The starting design is a nanobody that sits against helices and strands of an archaeal phosphotyrosine protein phosphatase.

Target sequence: MKKKNVLFVCTGNINRSKTAEELFKEWERLKVKSAGIYWAAKTPLSRELIDWADIIFVMEELHNNYIANWFPDALGKVVILGIEDVYITNDPRLITILKKNVIPYLKRLLKK

Starting design: EVQLVESGGGLVQAGGSLRLSCVASGITSGLINMAWYRQPPGNERDWVATINNDVTAYADSVKGRFTVSRDNAKNTLYLQMNSLEPEDTATYYCWDNRYFIWGQGTLVTVSS

This is the structural model for those sequences.
């Protein structure tokens, strides 16, 4: 079965997108990476990452707007999770929200 | 089961206009992230336009001529195509990024 490439994006790539990457990278049918939209992010978002991804989860609407402006052809890959920048890495509340909002998309994606 | 059905294609002279519709069934939460693609005869599908939440993006070849929109009360995605050129001849498909499904396509032929 072909693995699906999943990219998680927030601003700095410190808390929200890193937590998501660690949480879902254990799924055998996925390859998971994370990035930030800031040029000084730990892993800055790039054309290579955009093209690599089958689906892009972003934390907030501002990340969706960034992709629309700089990578418009990828806008259709983007799912907005609506997760505010109020959690530290691995916060149990963040993990609960990520599972609730991401897993239904992954299940549909992997049916294909 | 979610299904997408495109309509509104046909034969039009260069400089003319068409409005395509894509009616979604089996979706109860509205159209969130939808796109139009087109496949010219003998070629691959090319991205045309995306609406994701309220953010839109367009391929360079259609900017200023095409407008994507939606009416969630009717579960319908639209593509208004103005100033049509022979190069716009293609089968047009709608795509739903939430369910990862395509419509059947509607043929647009632009004559010179």
């Amino acid at each position: 079965m072909k693995k699906k490439n999943v990219l998680f994006v927030c601003t700095g790539n410190i808390n929200r997108s890193k937590t998501a990457e660690e949480l879902f990278k254990e799924w055998e049918r996925l390859k998971v990476k994370s990035a930030g939209i800031y040029w000084a992010a730990k892993t800055p978002l790039s054309r290579e990452l955009i093209d690599w991804a089958d689906i892009i989860f972003v934390m907030e609407e501002l990340h969706n707007n960034y992709i629309a402006n700089w990578f418009p052809d990828a806008l259709g890959k983007v799912v907005i999770l609506g997760i505010e920048d109020v959690y530290i890495t691995n916060d149990p509340r963040l993990i609960t929200i990520l599972k609730k909002n991401v897993i239904p998309y992954l299940k549909r994606l992997l049916k294909k | 089961e979610v299904q997408l059905v495109e309509s509104g294609g046909g034969l039009v002279q260069a400089g003319g206009s068409l409005r395509l519709s894509c009616v979604a069934s089996g979706i109860t939460s509205g159209l969130i992230n939808m796109a139009w693609y087109r496949q010219p005869p003998g070629n691959e599908r090319d991205w045309v336009a995306t609406i994701n939440n309220d953010v839109t993006a367009y391929a360079d070849s259609v900017k200023g001529r095409f407008t994507v929109s939606r009416d969630n009360a009717k579960n319908t995605l639209y593509l208004q195509m103005n100033s049509l050129e022979p190069e716009d001849t293609a089968t047009y498909y709608c795509w739903d990024n939430r369910y990862f499904i395509w419509g059947q396509g509607t043929l647009v032929t632009v004559s010179s």

All structures and binding outcomes here are computed predictions, not laboratory measurements. Residues are numbered sequentially along each chain, not by an antibody scheme.

The binder's Asn33 (CDR1), Asn52 (CDR2) and Asn97 (CDR3) hydrogen-bond to the target's backbone between Leu75 and Val78. Its framework Trp47 rests on target Pro72 and Asp73, while its Arg98, Tyr99 and Phe100 meet the target helix bearing Tyr105, Arg108 and Leu109. Each mutant is compared with the reference, the best design so far.

## Histidine at 97

What does histidine in place of Asn97 do in CDR3?

Result: Predicted affinity is about the same, and the reference stays. Histidine keeps the hydrogen bond to target Gly76's backbone but loses contact with Lys77. Elsewhere, binder Val55 gains target Leu75, while the binder loses a bond to Asn64 and contact with Ile55.

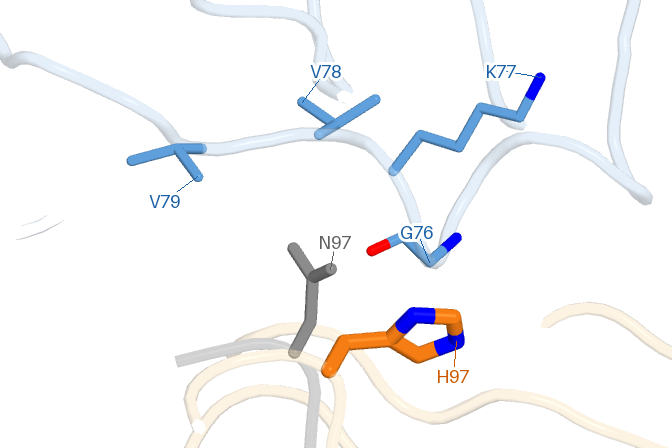
Histidine (orange) in place of Asn97 (gray), with target Gly76 to Val79 (blue). Here and below, any dashes link polar atoms that lie close in one sampled model; the text follows the consensus of the predictions, so the two can differ.

## Leucine at 97

How does leucine in place of Asn97 fare?

Result: Predicted affinity is higher, and this mutant becomes the reference. Leucine gives up the hydrogen bond to target Gly76 but extends its packing to Val78 and Val79, a nonpolar gain that plausibly outweighs the loss. Binder Asn33 shifts a bond from target Gly76 to Leu75.

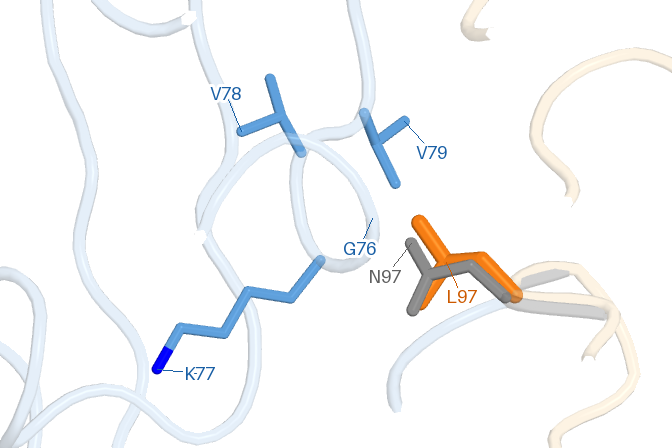
Leucine in place of Asn97, with target Gly76 to Val79.

## Alanine at 97

What about alanine in place of Leu97?

Result: This mutant is expected to be a weaker binder. Leucine lies along target Gly76 to Val79, whereas alanine only grazes Gly76 and Tyr105. The lost packing may contribute, with no new contact to offset it.

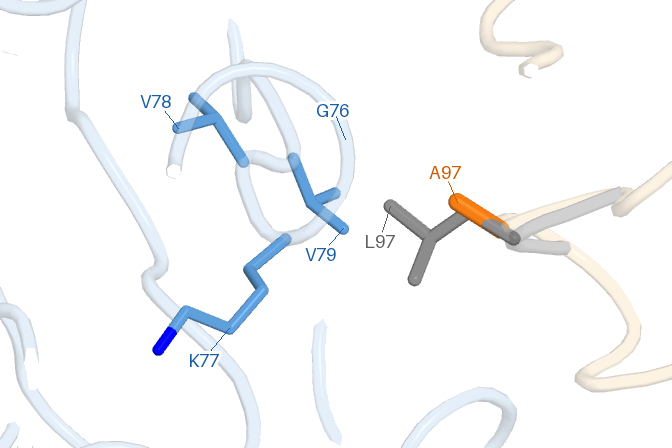
Alanine in place of Leu97, with target Gly76 to Val79.

## Arginine at 55

In CDR2, what follows from arginine in place of Val55?

Result: The edit is predicted to be severely damaging. Valine hardly meets the target, while arginine bonds to its Asn65 and leans on Ala68. But binder Asn33 and Asn52 lose contacts with target Leu75 and Gly76, suggesting that the long side chain unsettles its neighbours.

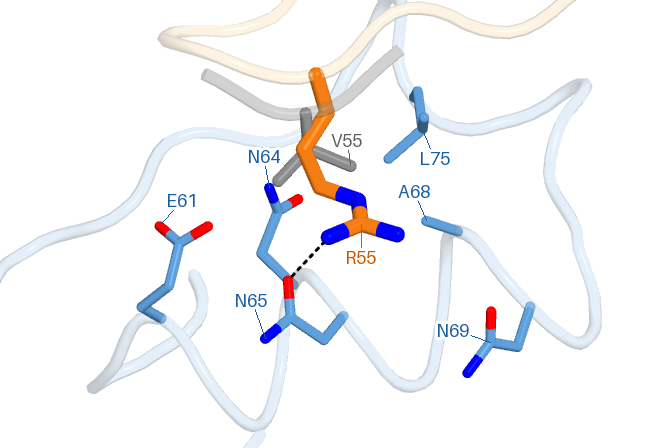
Arginine in place of Val55, with target Asn64, Asn65, Ala68 and Leu75.

## Threonine at 53

What happens with threonine in place of Asn53?

Result: The mutant is inferior by the score. In the reference, this CDR2 asparagine just brushes target Ile80, and threonine makes similarly faint contact with Ile80 and Glu61. The contacts do not explain the decline.

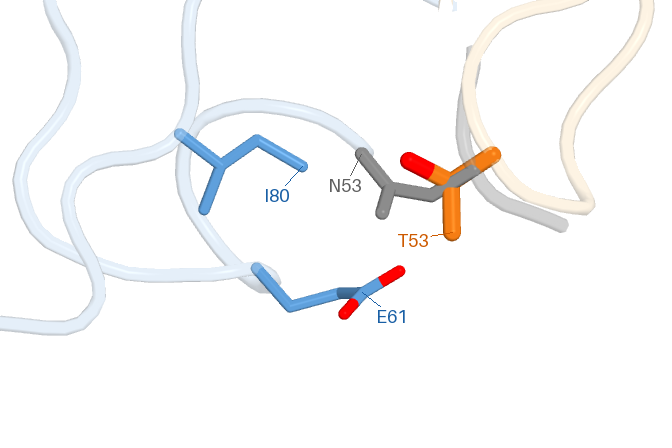
Threonine in place of Asn53, with target Glu61 and Ile80.

## Tryptophan at 50

How does CDR2 respond to tryptophan in place of Thr50?

Result: Predicted affinity is far lower. Threonine sits against target Leu75, and the large indole ring probably lacks room there. The mutant cannot be placed reliably on the target, so its contacts are unknown.

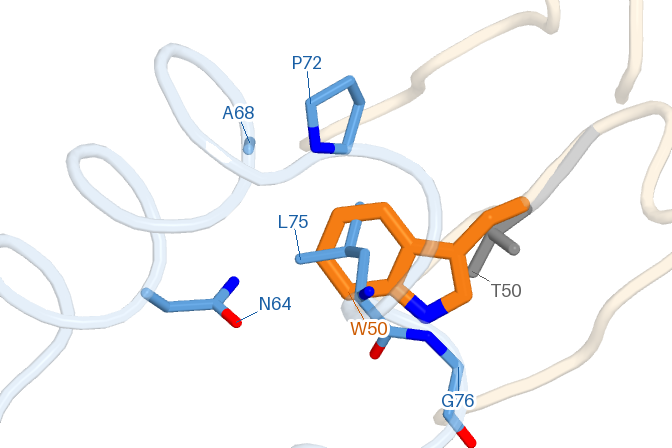
Tryptophan in place of Thr50, overlaid on the reference pose, with target Pro72, Leu75 and Gly76.

## Glycine at 97

What would you expect from glycine in place of Leu97?

Result: The edit is predicted to be advantageous and is carried forward in the new reference. Leucine's packing disappears, with glycine merely skimming target Gly76 and Tyr105. However, binder Trp95 now rests on Gly76, and binder Asn33 moves its bond from target Leu75 back to Gly76, although a bond to target Asn64 is lost. Glycine's backbone freedom may let the loop settle in a way alanine cannot.

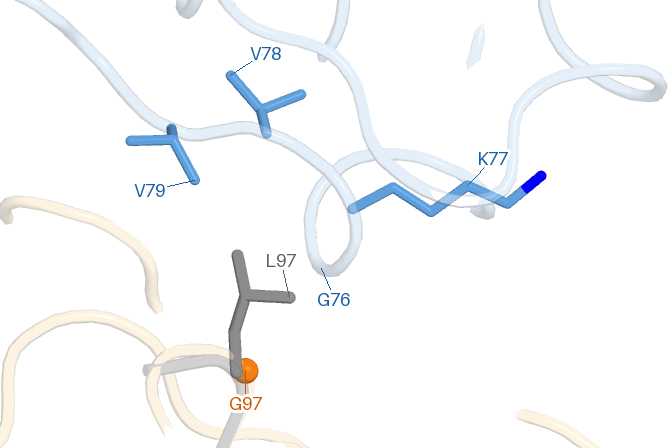
Glycine in place of Leu97, with target Gly76 to Val79.

## Isoleucine at 52

What does isoleucine in place of Asn52 do in CDR2?

Result: A much weaker binder is expected. Asparagine hydrogen-bonds to the backbone of target Leu75 and Val78, which a hydrocarbon side chain cannot do. That is a likely cause, though the mutant's position is too uncertain to inspect.

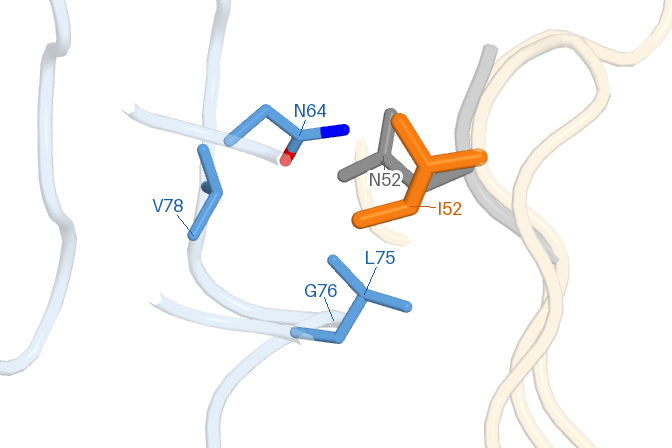
Isoleucine in place of Asn52, overlaid on the reference pose, with target Asn64, Leu75 and Val78.

## Serine at 99

In CDR3, how does serine in place of Tyr99 compare?

Result: It is far inferior by the score. The tyrosine lies against target Arg108, which serine scarcely reaches. Aromatic rings pair well with arginine's flat, charged end, and losing that partnership may account for the drop.

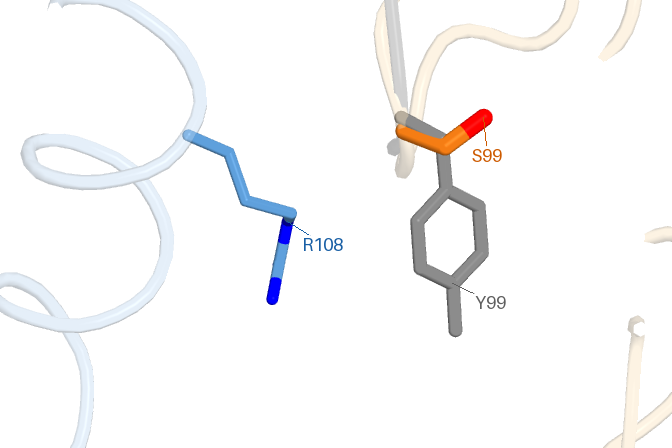
Serine in place of Tyr99, with target Arg108.

## Methionine at 100

Next door, what comes of methionine in place of Phe100?

Result: Predicted affinity is much lower. Phenylalanine contacts target Ile55, Arg108 and Leu109. Methionine keeps the latter two, adds Tyr105 and bonds through its own backbone to Lys112, but loses Ile55. A flexible chain seems a poor substitute for the ring here.

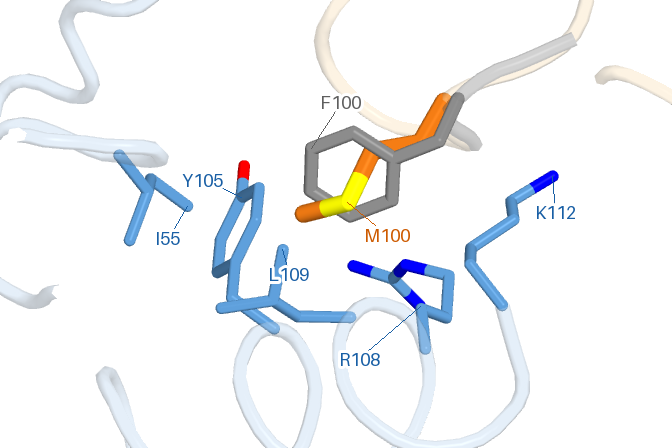
Methionine in place of Phe100, with target Ile55, Tyr105, Arg108, Leu109 and Lys112.

## Phenylalanine at 52

What about phenylalanine in place of Asn52?

Result: This edit is predicted to be highly damaging. No dependable binding arrangement emerges. The ring cannot reproduce asparagine's bonds to target Leu75 and Val78, and its bulk may add to the difficulty.

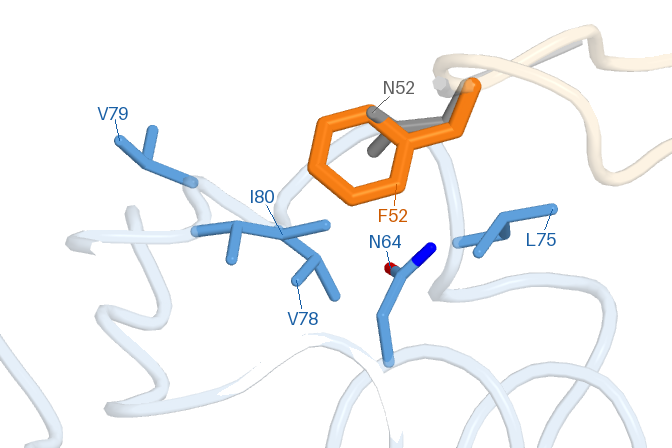
Phenylalanine in place of Asn52, overlaid on the reference pose, with target Leu75, Val78 and Ile80.

## Serine at 97

How does serine in place of Gly97 fare?

Result: The mutant is expected to be a far weaker binder. Serine adds a hydrogen bond to target Gly76's backbone, and binder Asn52 regains one to target Asn64, yet binder Trp95 loses its packing on Gly76. Even a small side chain may disturb the loop shape that glycine allows.

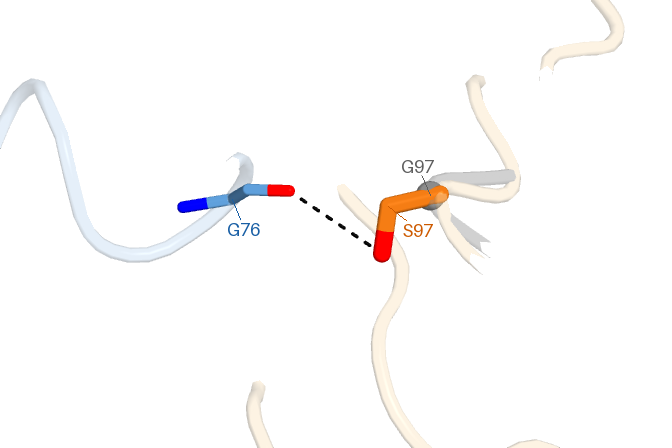
Serine in place of Gly97, with target Gly76.

## Leucine at 100

What happens with leucine in place of Phe100?

Result: By the score, this mutant is greatly inferior. Leucine retains target Arg108 and Leu109 but, like methionine, misses Ile55. Binder Trp95 also loses target Gly76. Hydrophobicity alone appears insufficient without the ring's reach and shape.

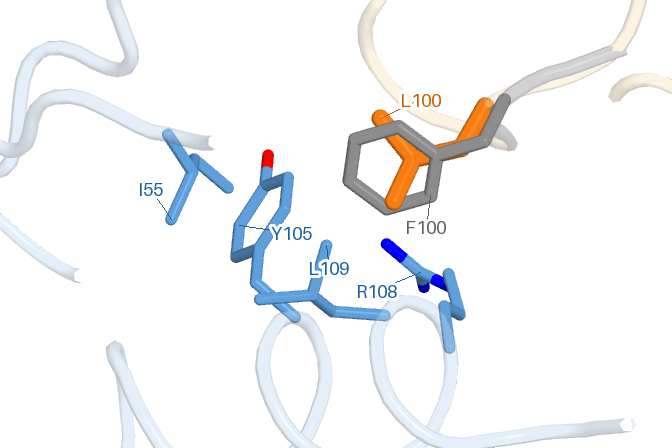
Leucine in place of Phe100, with target Ile55, Tyr105, Arg108 and Leu109.

## Aspartate at 53

What would you expect from aspartate in place of Asn53?

Result: Predicted affinity is lower. In the current reference, asparagine rests against target Ile80. Aspartate brings a negative charge close to target Glu61, so repulsion is a plausible contributor, though it cannot explain the decline with neutral threonine.

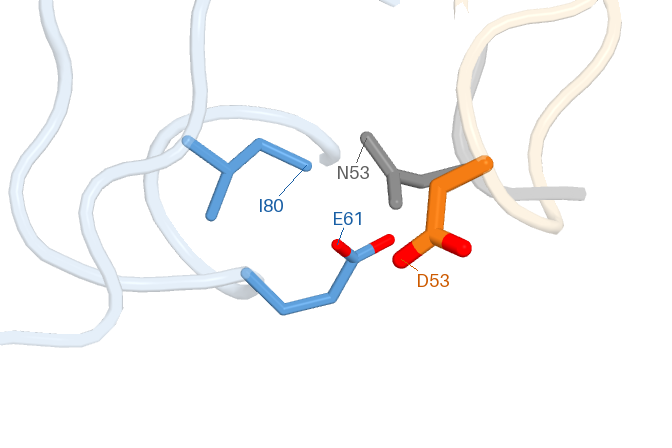
Aspartate in place of Asn53, with target Glu61 and Ile80.

## Aspartate at 52

How does aspartate in place of Asn52 compare?

Result: Binding is expected to be much weaker. The prediction settles on no trustworthy placement. Aspartate has asparagine's shape but cannot donate hydrogen bonds to backbone carbonyls such as those of target Leu75 and Val78. Isoleucine and phenylalanine share that limitation, which points to the amide as the important feature.

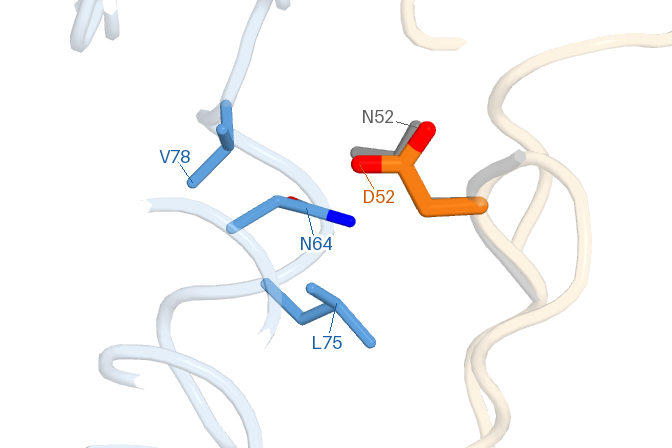
Aspartate in place of Asn52, overlaid on the reference pose, with target Asn64, Leu75 and Val78.

## Alanine at 100

What does alanine in place of Phe100 do?

Result: The edit is predicted to be very damaging. Where this mutant sits is uncertain, but a methyl group presumably cannot span target Ile55, Arg108 and Leu109 as the ring does.

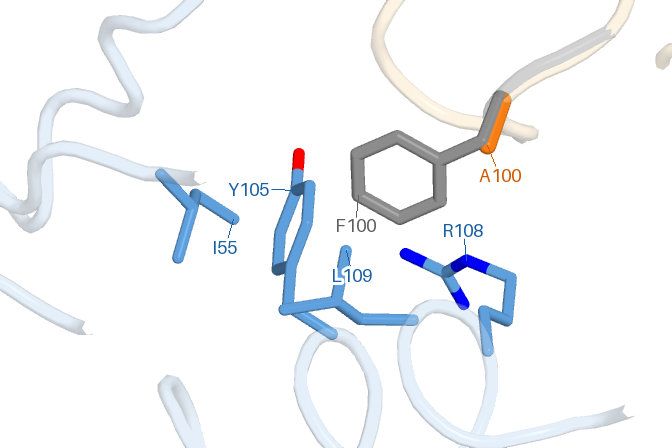
Alanine in place of Phe100, overlaid on the reference pose, with target Ile55, Arg108 and Leu109.

## What this target wants

The best design differs from the start only by glycine in place of Asn97, reached by way of leucine. Its predicted affinity is far higher than the start's, and its interface is modelled with confidence.

Final design: EVQLVESGGGLVQAGGSLRLSCVASGITSGLINMAWYRQPPGNERDWVATINNDVTAYADSVKGRFTVSRDNAKNTLYLQMNSLEPEDTATYYCWDGRYFIWGQGTLVTVSS

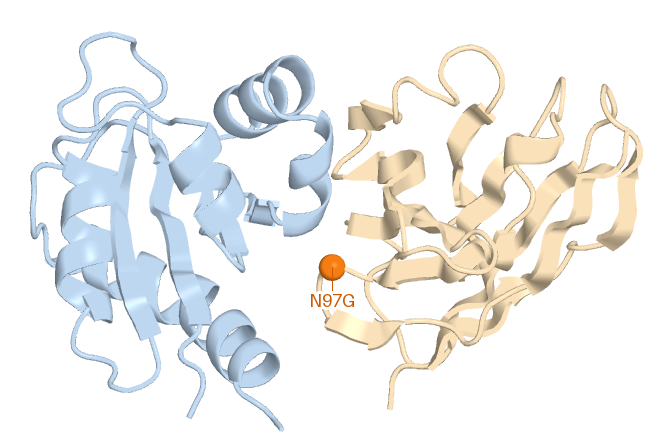
The final complex, with the target pale blue, the binder pale orange and the edited position 97 marked by orange spheres.

The predictions favor a binder that offers hydrogen bonds to the target's backbone from Leu75 to Val78, through Asn52 and the untested Asn33. They also favor aromatic rings in CDR3: Tyr99 against target Arg108, and Phe100 reaching from that helix to target Ile55. At binder position 97, glycine does best and leucine also improves on asparagine, apparently by different routes, while alanine and serine do not stand in for glycine.

In the binder's CDR2, the predictions favor keeping compact Thr50 and Val55 and neutral Asn53, and avoiding great bulk at 50, arginine at 55 or a negative charge near target Glu61. An added hydrogen bond is no guarantee of higher predicted affinity, particularly when neighbouring residues lose their packing.